Client: What surface does this nanobody cover on the tetratricopeptide repeat protein from Psychrobacter sanguinis?

The target sequence is: NSSLYLLTFLVMVNSYLSSLVYQAFVYGFFSIHQYLKSANQGYVDAQFNMGVMYHTGVAGITDLEKAAKWYIEAAGQGHADARHNLDLITL

The starting binder is: QVQLQESGGGLVQAGGSLRLSCAVSGILVSLLRVYWYRQAPGKQRELVAIISPKLITLYADSAKGRFTISRDNTKNTVYLQMDNLKPEDTAVYYCNASRGSDEYWGQGTQVTVSS

The two are predicted to dock like this:
Amino acid sequence: NSSLYLLTFLVMVNSYLSSLVYQAFVYGFFSIHQYLKSANQGYVDAQFNMGVMYHTGVAGITDLEKAAKWYIEAAGQGHADARHNLDLITL
Amino acid sequence: QVQLQESGGGLVQAGGSLRLSCAVSGILVSLLRVYWYRQAPGKQRELVAIISPKLITLYADSAKGRFTISRDNTKNTVYLQMDNLKPEDTAVYYCNASRGSDEYWGQGTQVTVSS
Repeated sequence: NSSLYLLTFLVMVNSYLSSLVYQAFVYGFFSIHQYLKSANQGYVDAQFNMGVMYHTGVAGITDLEKAAKWYIEAAGQGHADARHNLDLITL
Repeated sequence: QVQLQESGGGLVQAGGSLRLSCAVSGILVSLLRVYWYRQAPGKQRELVAIISPKLITLYADSAKGRFTISRDNTKNTVYLQMDNLKPEDTAVYYCNASRGSDEYWGQGTQVTVSS
């Protein structure tokens, strides 16, 4: 019964109001957990993605301080897009 | 042509201070975004601090509260003031600068902090 309601809800959201925005929101939430684990282990692309999530506000509200922290880590490892985004934050 | 030359490194006791200089020739330093990086043996390079042409600054967490980046246009030089130094600050420190797509690196200056 719970599985049927969940399936029905997901189908309705996906087919009616569910758009790239809703699917990106749900998968972005799970991606935050995965990227956080990898970023804490030092993986540069995950660090960049954590920065982007705080910069764009996908994980909630925009937090430029947290975005900068993660971008600094990635830029130190040579990540060009992280350095570019730090430059944008410090215009 | 543009050149960056770091100086001010050396041996210092834990708790001490050093001021690193990045002297710029060939371009006005006020046109540059200037970064301080550091790299200890066997460790990955770290970005430590940034100063923009408009004097906006950012710091790595490891530097906040202890390091201060600044610029002196009359000497065409960027400084990194490092206070309350710790053994883990031991590294070669590099200045790096950019303007648009142009990028410049110094050769580095060694900082060694002993306990």

Consultant: A mostly helical patch from target E65 to L91, mixing charged residues such as R83 and D87 with nonpolar ones such as A68, I72 and L86. Every structure and effect on binding here comes from computation, not experiment. Numbering runs sequentially along each chain, with no antibody scheme.

Client: The first variant changes the binder's CDR1 from L to T at position 28 and Y to R at position 35. L28 has no stable contact, while Y35 hydrogen-bonds to target R83 and D87. Which way does affinity move?

Consultant: Upward, in the prediction, so both changes enter the running best. Binder R35 forms a salt bridge with target D87, but sits near the like charge of target R83, which loses its hydrogen bond to binder N96. The bridge may outweigh those costs, though T28 could contribute without touching the target.

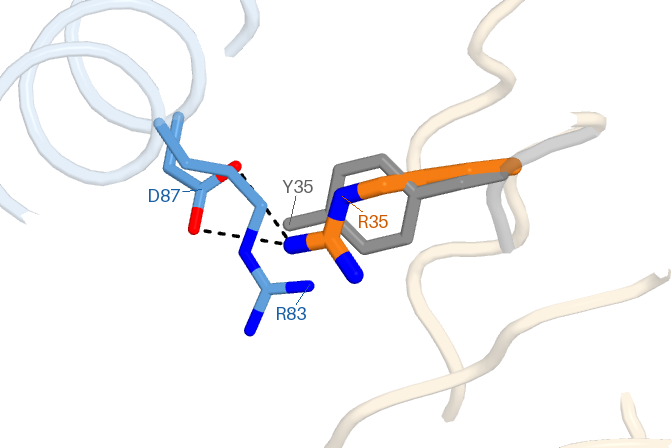
Y to R at position 35 beside target R83 and D87, with the old side chain gray, the new one orange and target residues blue. Each close-up shows one of several predicted models, with close polar atoms joined by dashes; some don't hold up in repeat predictions, and the text doesn't count them.

Client: Explain what L to I at position 58 and E to L at position 103 do. L58 rests against target A68 and T90, and E103 forms a salt bridge with target R83.

Consultant: They severely impair predicted binding, and no reliable pose emerges. Leucine cannot keep the salt bridge, and isoleucine branches closer to the backbone, so either lost charge or altered shape could be responsible.

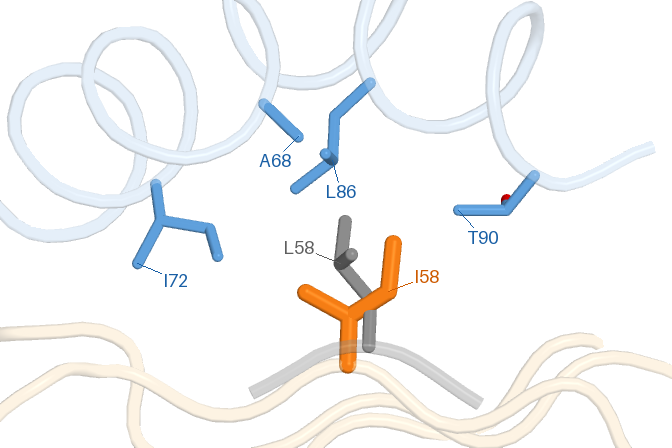
L to I at position 58, with target A68, I72, L86 and T90.

Client: Take R to K at position 35, I to L at position 50 and I to S at position 56. The old residues touch target R83 and D87, L86, and T90, respectively. Would that raise or lower binding relative to the running best?

Consultant: Lower it greatly, by prediction. The binder's placement becomes uncertain. Serine offers less nonpolar surface, and even the conservative changes alter shape, which may spoil the fit.

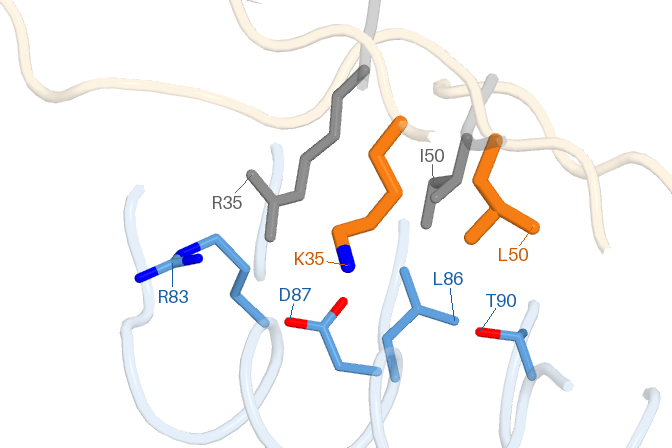
R to K at position 35 and I to L at position 50, with target R83, L86, D87 and T90.

Client: Where does affinity go with R to N at positions 33 and 35? Both arginines pair with target D87, and R33 also hydrogen-bonds to target T90.

Consultant: Steeply downward in the model, with no dependable pose. Asparagine is short and neutral, so losing both salt bridges is a plausible cause.

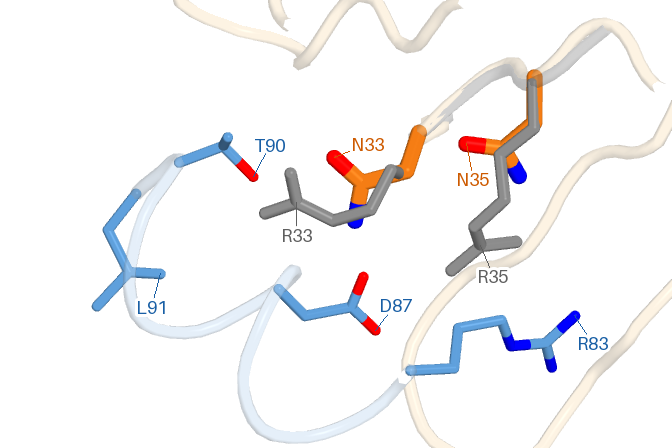
R to N at positions 33 and 35, overlaid on the earlier pose near target R83, D87 and T90.

Client: What do R to Q at position 33 and E to D at position 103 do? R33 holds target D87 and T90, while E103 pairs with target R83.

Consultant: They enhance predicted binding, and both are carried forward. Binder Q33 hydrogen-bonds to target D87 and T90, and D103 keeps the salt bridge. Target R83 regains its hydrogen bond to binder N96 but loses one to binder Y37. Neutral glutamine may ease the crowding of positive charge near binder R35, though the shorter acid could matter too.

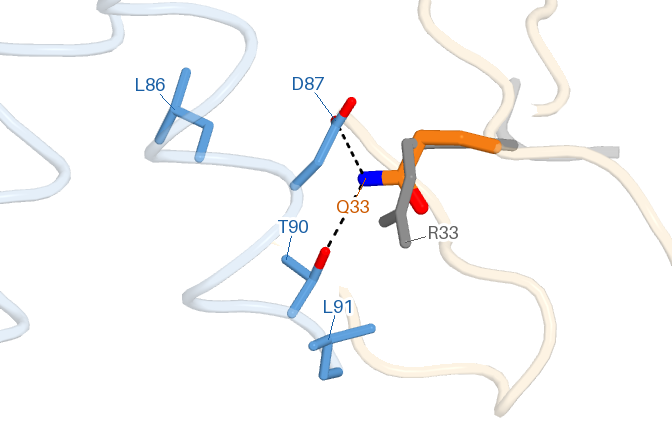
R to Q at position 33, with target L86, D87, T90 and L91.

Client: Would Q to R at position 33, R to Y at position 35 and G to R at position 100 raise or lower binding? Q33 bonds to target D87 and T90, R35 pairs with target D87, and G100 has no lasting contact.

Consultant: Lower it sharply, the model suggests. Yet binder R33 and Y35 recover their starting contacts, and Y37 bonds to target R83 again. Binder R100 makes no stable contact, so the contacts don't explain the drop.

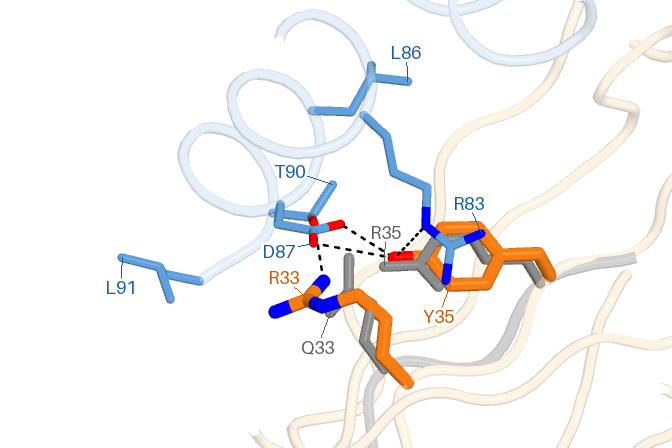
Q to R at position 33 and R to Y at position 35, with target R83, D87 and T90.

Client: Consider I to K at position 56, L to M at position 58 and D to E at position 103. I56 and L58 lie against target T90, L58 also meets target A68, and D103 pairs with target R83. Which way does affinity move?

Consultant: Far downward, as computed, and the pose is unresolved. Glutamate at 103 makes the salt bridge in earlier designs, so suspicion falls more on charged lysine and flexible methionine disturbing the nonpolar packing.

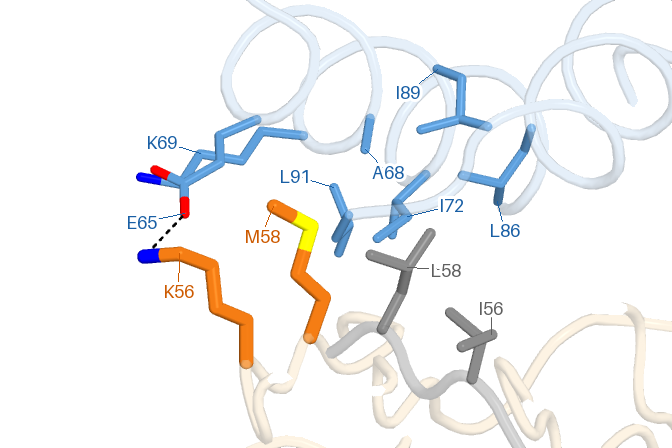
L to M at position 58 and I to K at position 56, with target residues including A68, I72 and I89.

Client: Explain the effect of R to A at position 35 and I to L at position 56. R35 touches target R83 and D87, and I56 touches target T90.

Consultant: They badly impair modelled binding, leaving no trustworthy pose. Alanine cannot pair with target D87 and probably leaves a gap, though leucine's share is unknown.

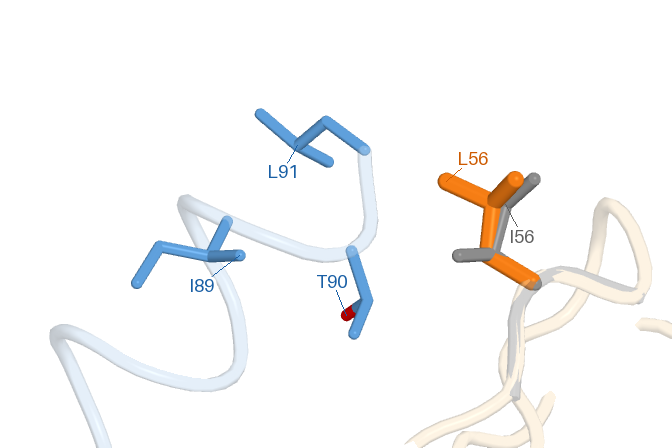
I to L at position 56, overlaid on the earlier pose near target I89, T90 and L91.

Client: Should R to K at position 35 and N to Y at position 96 raise or lower binding? R35 pairs with target D87, and N96 hydrogen-bonds to target R83.

Consultant: A large fall is expected, and the binder finds no clear placement. Lysine keeps the charge but lacks arginine's flat, multiply bonding tip, while tyrosine may crowd target R83.

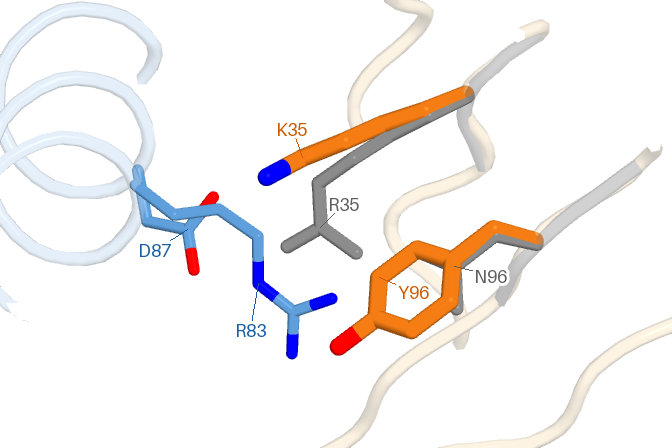
R to K at position 35 and N to Y at position 96, overlaid on the earlier pose near target R83 and D87.

Client: Where does affinity go when R to K at position 35 comes with S to N at position 52? R35 has its bridge to target D87, and S52 hydrogen-bonds to the backbone of target T90.

Consultant: Sharply downward in the prediction, without a settled pose. Asparagine may be too large for serine's place. Lysine at 35 recurs in poor variants, but never alone, so it can't be singled out.

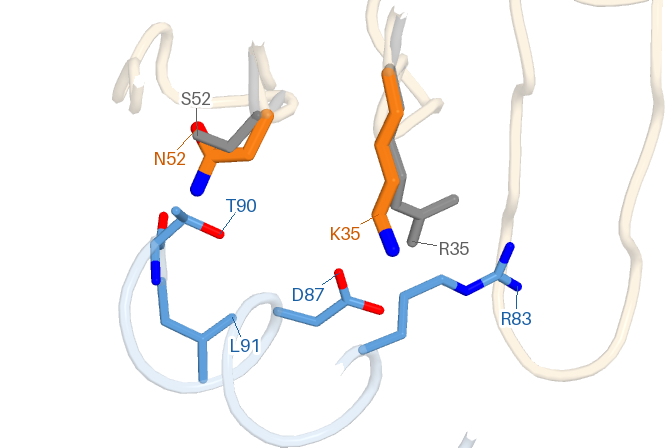
R to K at position 35 and S to N at position 52, overlaid on the earlier pose near target R83, D87 and T90.

Client: What do R to S at position 35, Y to W at position 59 and N to S at position 96 do? R35 pairs with target D87, Y59 grazes target I72, and N96 bonds to target R83.

Consultant: They greatly impair predicted binding, and the new contacts are uncertain. The serines are probably too short to reach target R83 and D87, and tryptophan's bulk may add strain.

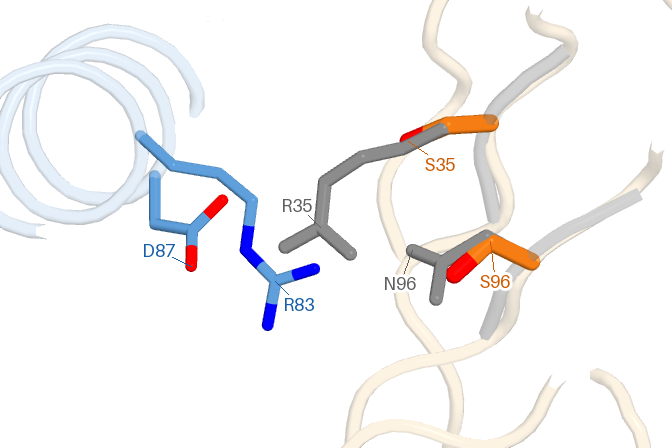
R to S at position 35 and N to S at position 96, overlaid on the earlier pose near target R83 and D87.

Client: Would I to N at position 56 and Y to L at position 59 raise or lower binding? I56 leans on target T90, while Y59 only brushes target I72.

Consultant: Lower it substantially, according to the model, which gives no firm pose. A polar amide may be a poor substitute for isoleucine's hydrocarbon, or the ring at 59 may support the binder's own structure.

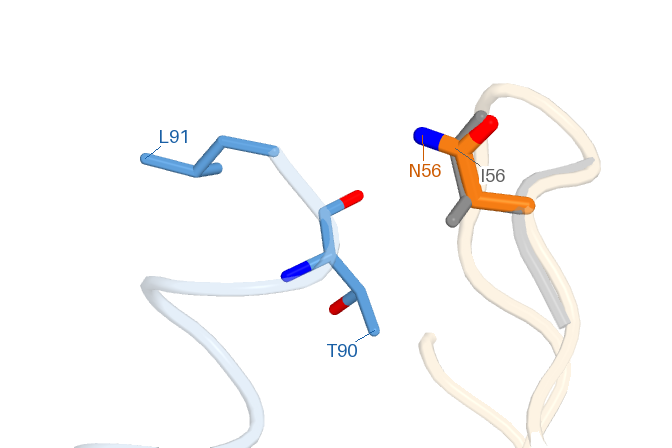
I to N at position 56, overlaid on the earlier pose near target T90 and L91.

Client: Which direction does affinity take with I to R at position 56 and L to Y at position 58? Both old residues contact target T90, and L58 also reaches target A68.

Consultant: Far downward, by prediction, with no reliable arrangement of the pair. Both replacements are larger and more polar, which may prevent close packing.

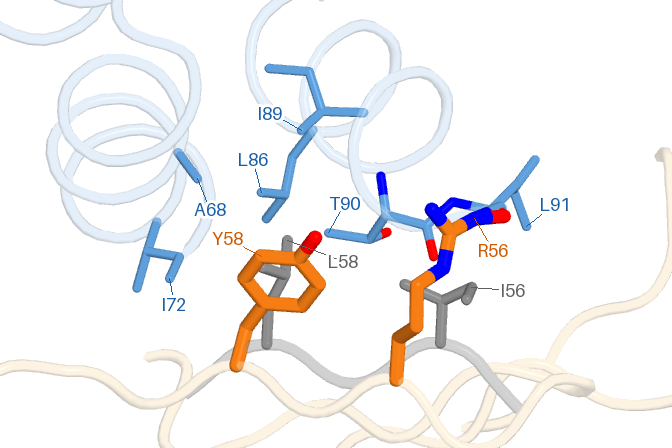
L to Y at position 58 and I to R at position 56, with target residues including A68, I72 and T90.

Client: Explain what V to T at position 34, R to Y at position 35 and Y to F at position 59 do. V34 has no stable contact, R35 meets target R83 and D87, and Y59 skims target I72.

Consultant: They enhance computed binding, and all three join the running best. Binder Y35 lies against target R83 and hydrogen-bonds to it and D87, while binder Y37 regains its bond to R83. T34 still has no lasting contact, and F59 just brushes target I72. Tyrosine plausibly serves both charged partners without repulsion. But an earlier variant improves while losing it, and another worsens while restoring it, so its value may depend on the accompanying changes.

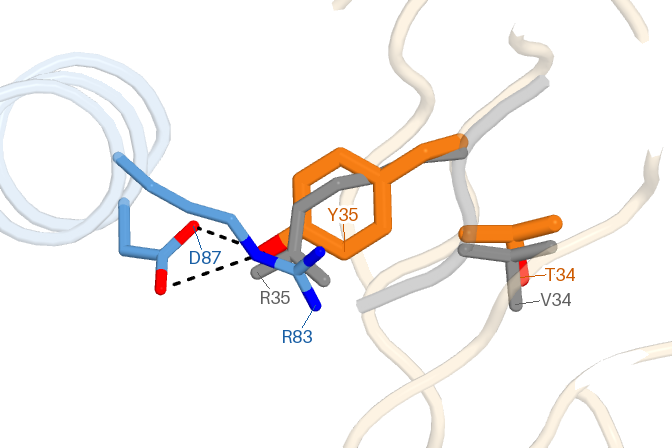
R to Y at position 35 and V to T at position 34, with target R83 and D87.

Client: Against that running best, would Y to P at position 35 and L to N at position 58 raise or lower binding? Y35 bonds to target R83 and D87, and L58 sits against target A68 and T90.

Consultant: Lower it heavily, the prediction says, leaving the pose in doubt. Proline cannot make those bonds and may distort the strand, while asparagine gives up nonpolar surface.

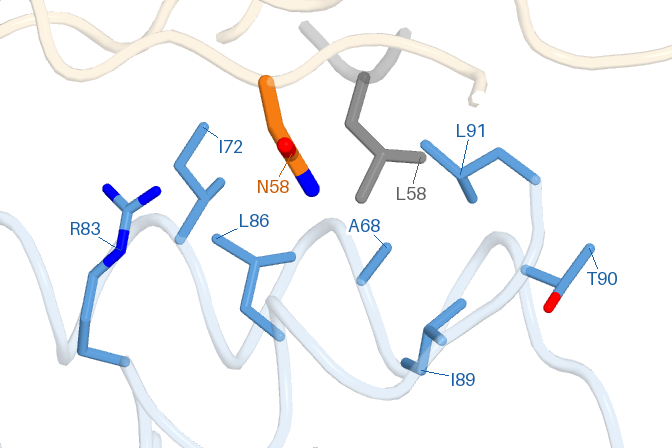
L to N at position 58, with target residues including A68, I72, L86 and T90.

Client: How does affinity move with Y to V at position 35 and S to T at position 52? Y35 engages target R83 and D87, and S52 bonds to the backbone of target T90.

Consultant: Steeply downward in the model, with no convincing pose. Valine lacks tyrosine's reach and hydroxyl. Threonine keeps a hydroxyl, but its extra methyl might crowd target T90.

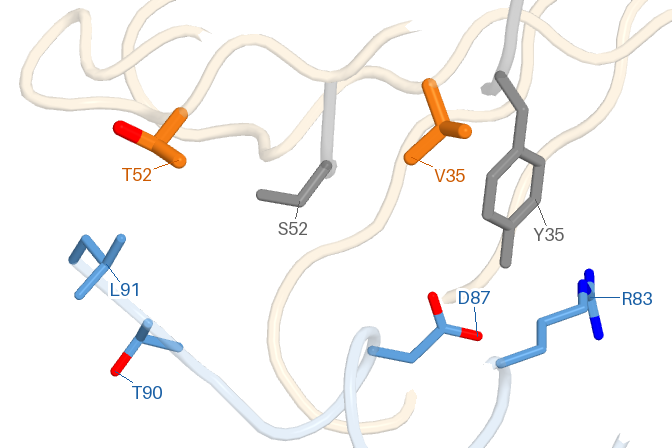
Y to V at position 35 and S to T at position 52, with target R83, D87, T90 and L91.

Client: What do Y to S at position 35, L to I at position 58 and N to H at position 96 do? Y35 and N96 both bond to target R83, and L58 contacts target A68 and T90.

Consultant: They strongly impair predicted binding, and the binder cannot be placed with confidence. Disturbing two partners of target R83 while reshaping a packing residue could weaken both regions at once.

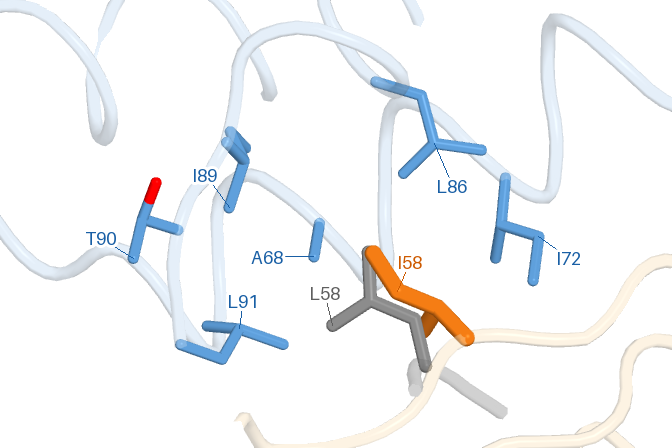
L to I at position 58, with target residues including A68, I72, I89 and T90.

Client: Which design comes out best overall?

Consultant: The one carrying L to T at position 28, R to Q at position 33, V to T at position 34, Y to F at position 59 and E to D at position 103. It is predicted to bind far better than the start, with a confidently modelled interface.

Its sequence is: QVQLQESGGGLVQAGGSLRLSCAVSGITVSLLQTYWYRQAPGKQRELVAIISPKLITLFADSAKGRFTISRDNTKNTVYLQMDNLKPEDTAVYYCNASRGSDDYWGQGTQVTVSS

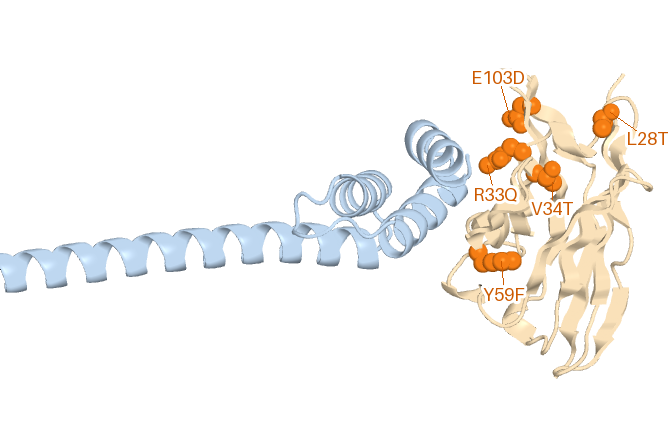
The whole final complex, with the target pale blue, the binder pale orange and side chains that differ from the start as orange spheres.

Client: So what does this target want from a binder?

Consultant: The predictions favor a polar network around target R83 and D87. Binder Y35 bonds to both, Q33 links target D87 and T90, and binder Y37, N96 and an acid at 103 surround R83. Arginine also serves at 33 or 35 in some designs.

They also favor nonpolar packing by binder L47 on target I72, I50 on target L86, and I56 and L58 on target T90, with small S52 bonding to that threonine's backbone. Framework residues Q44, R45 and D61 add polar contacts with target Q77, G76 and K69, respectively.

They disfavor anything tried at 35 besides tyrosine or arginine, losing the acid at 103, and replacing 50, 52, 56, 58 or 96, even with similar side chains. Because every variant combines changes, those warnings apply most firmly to the combinations tried.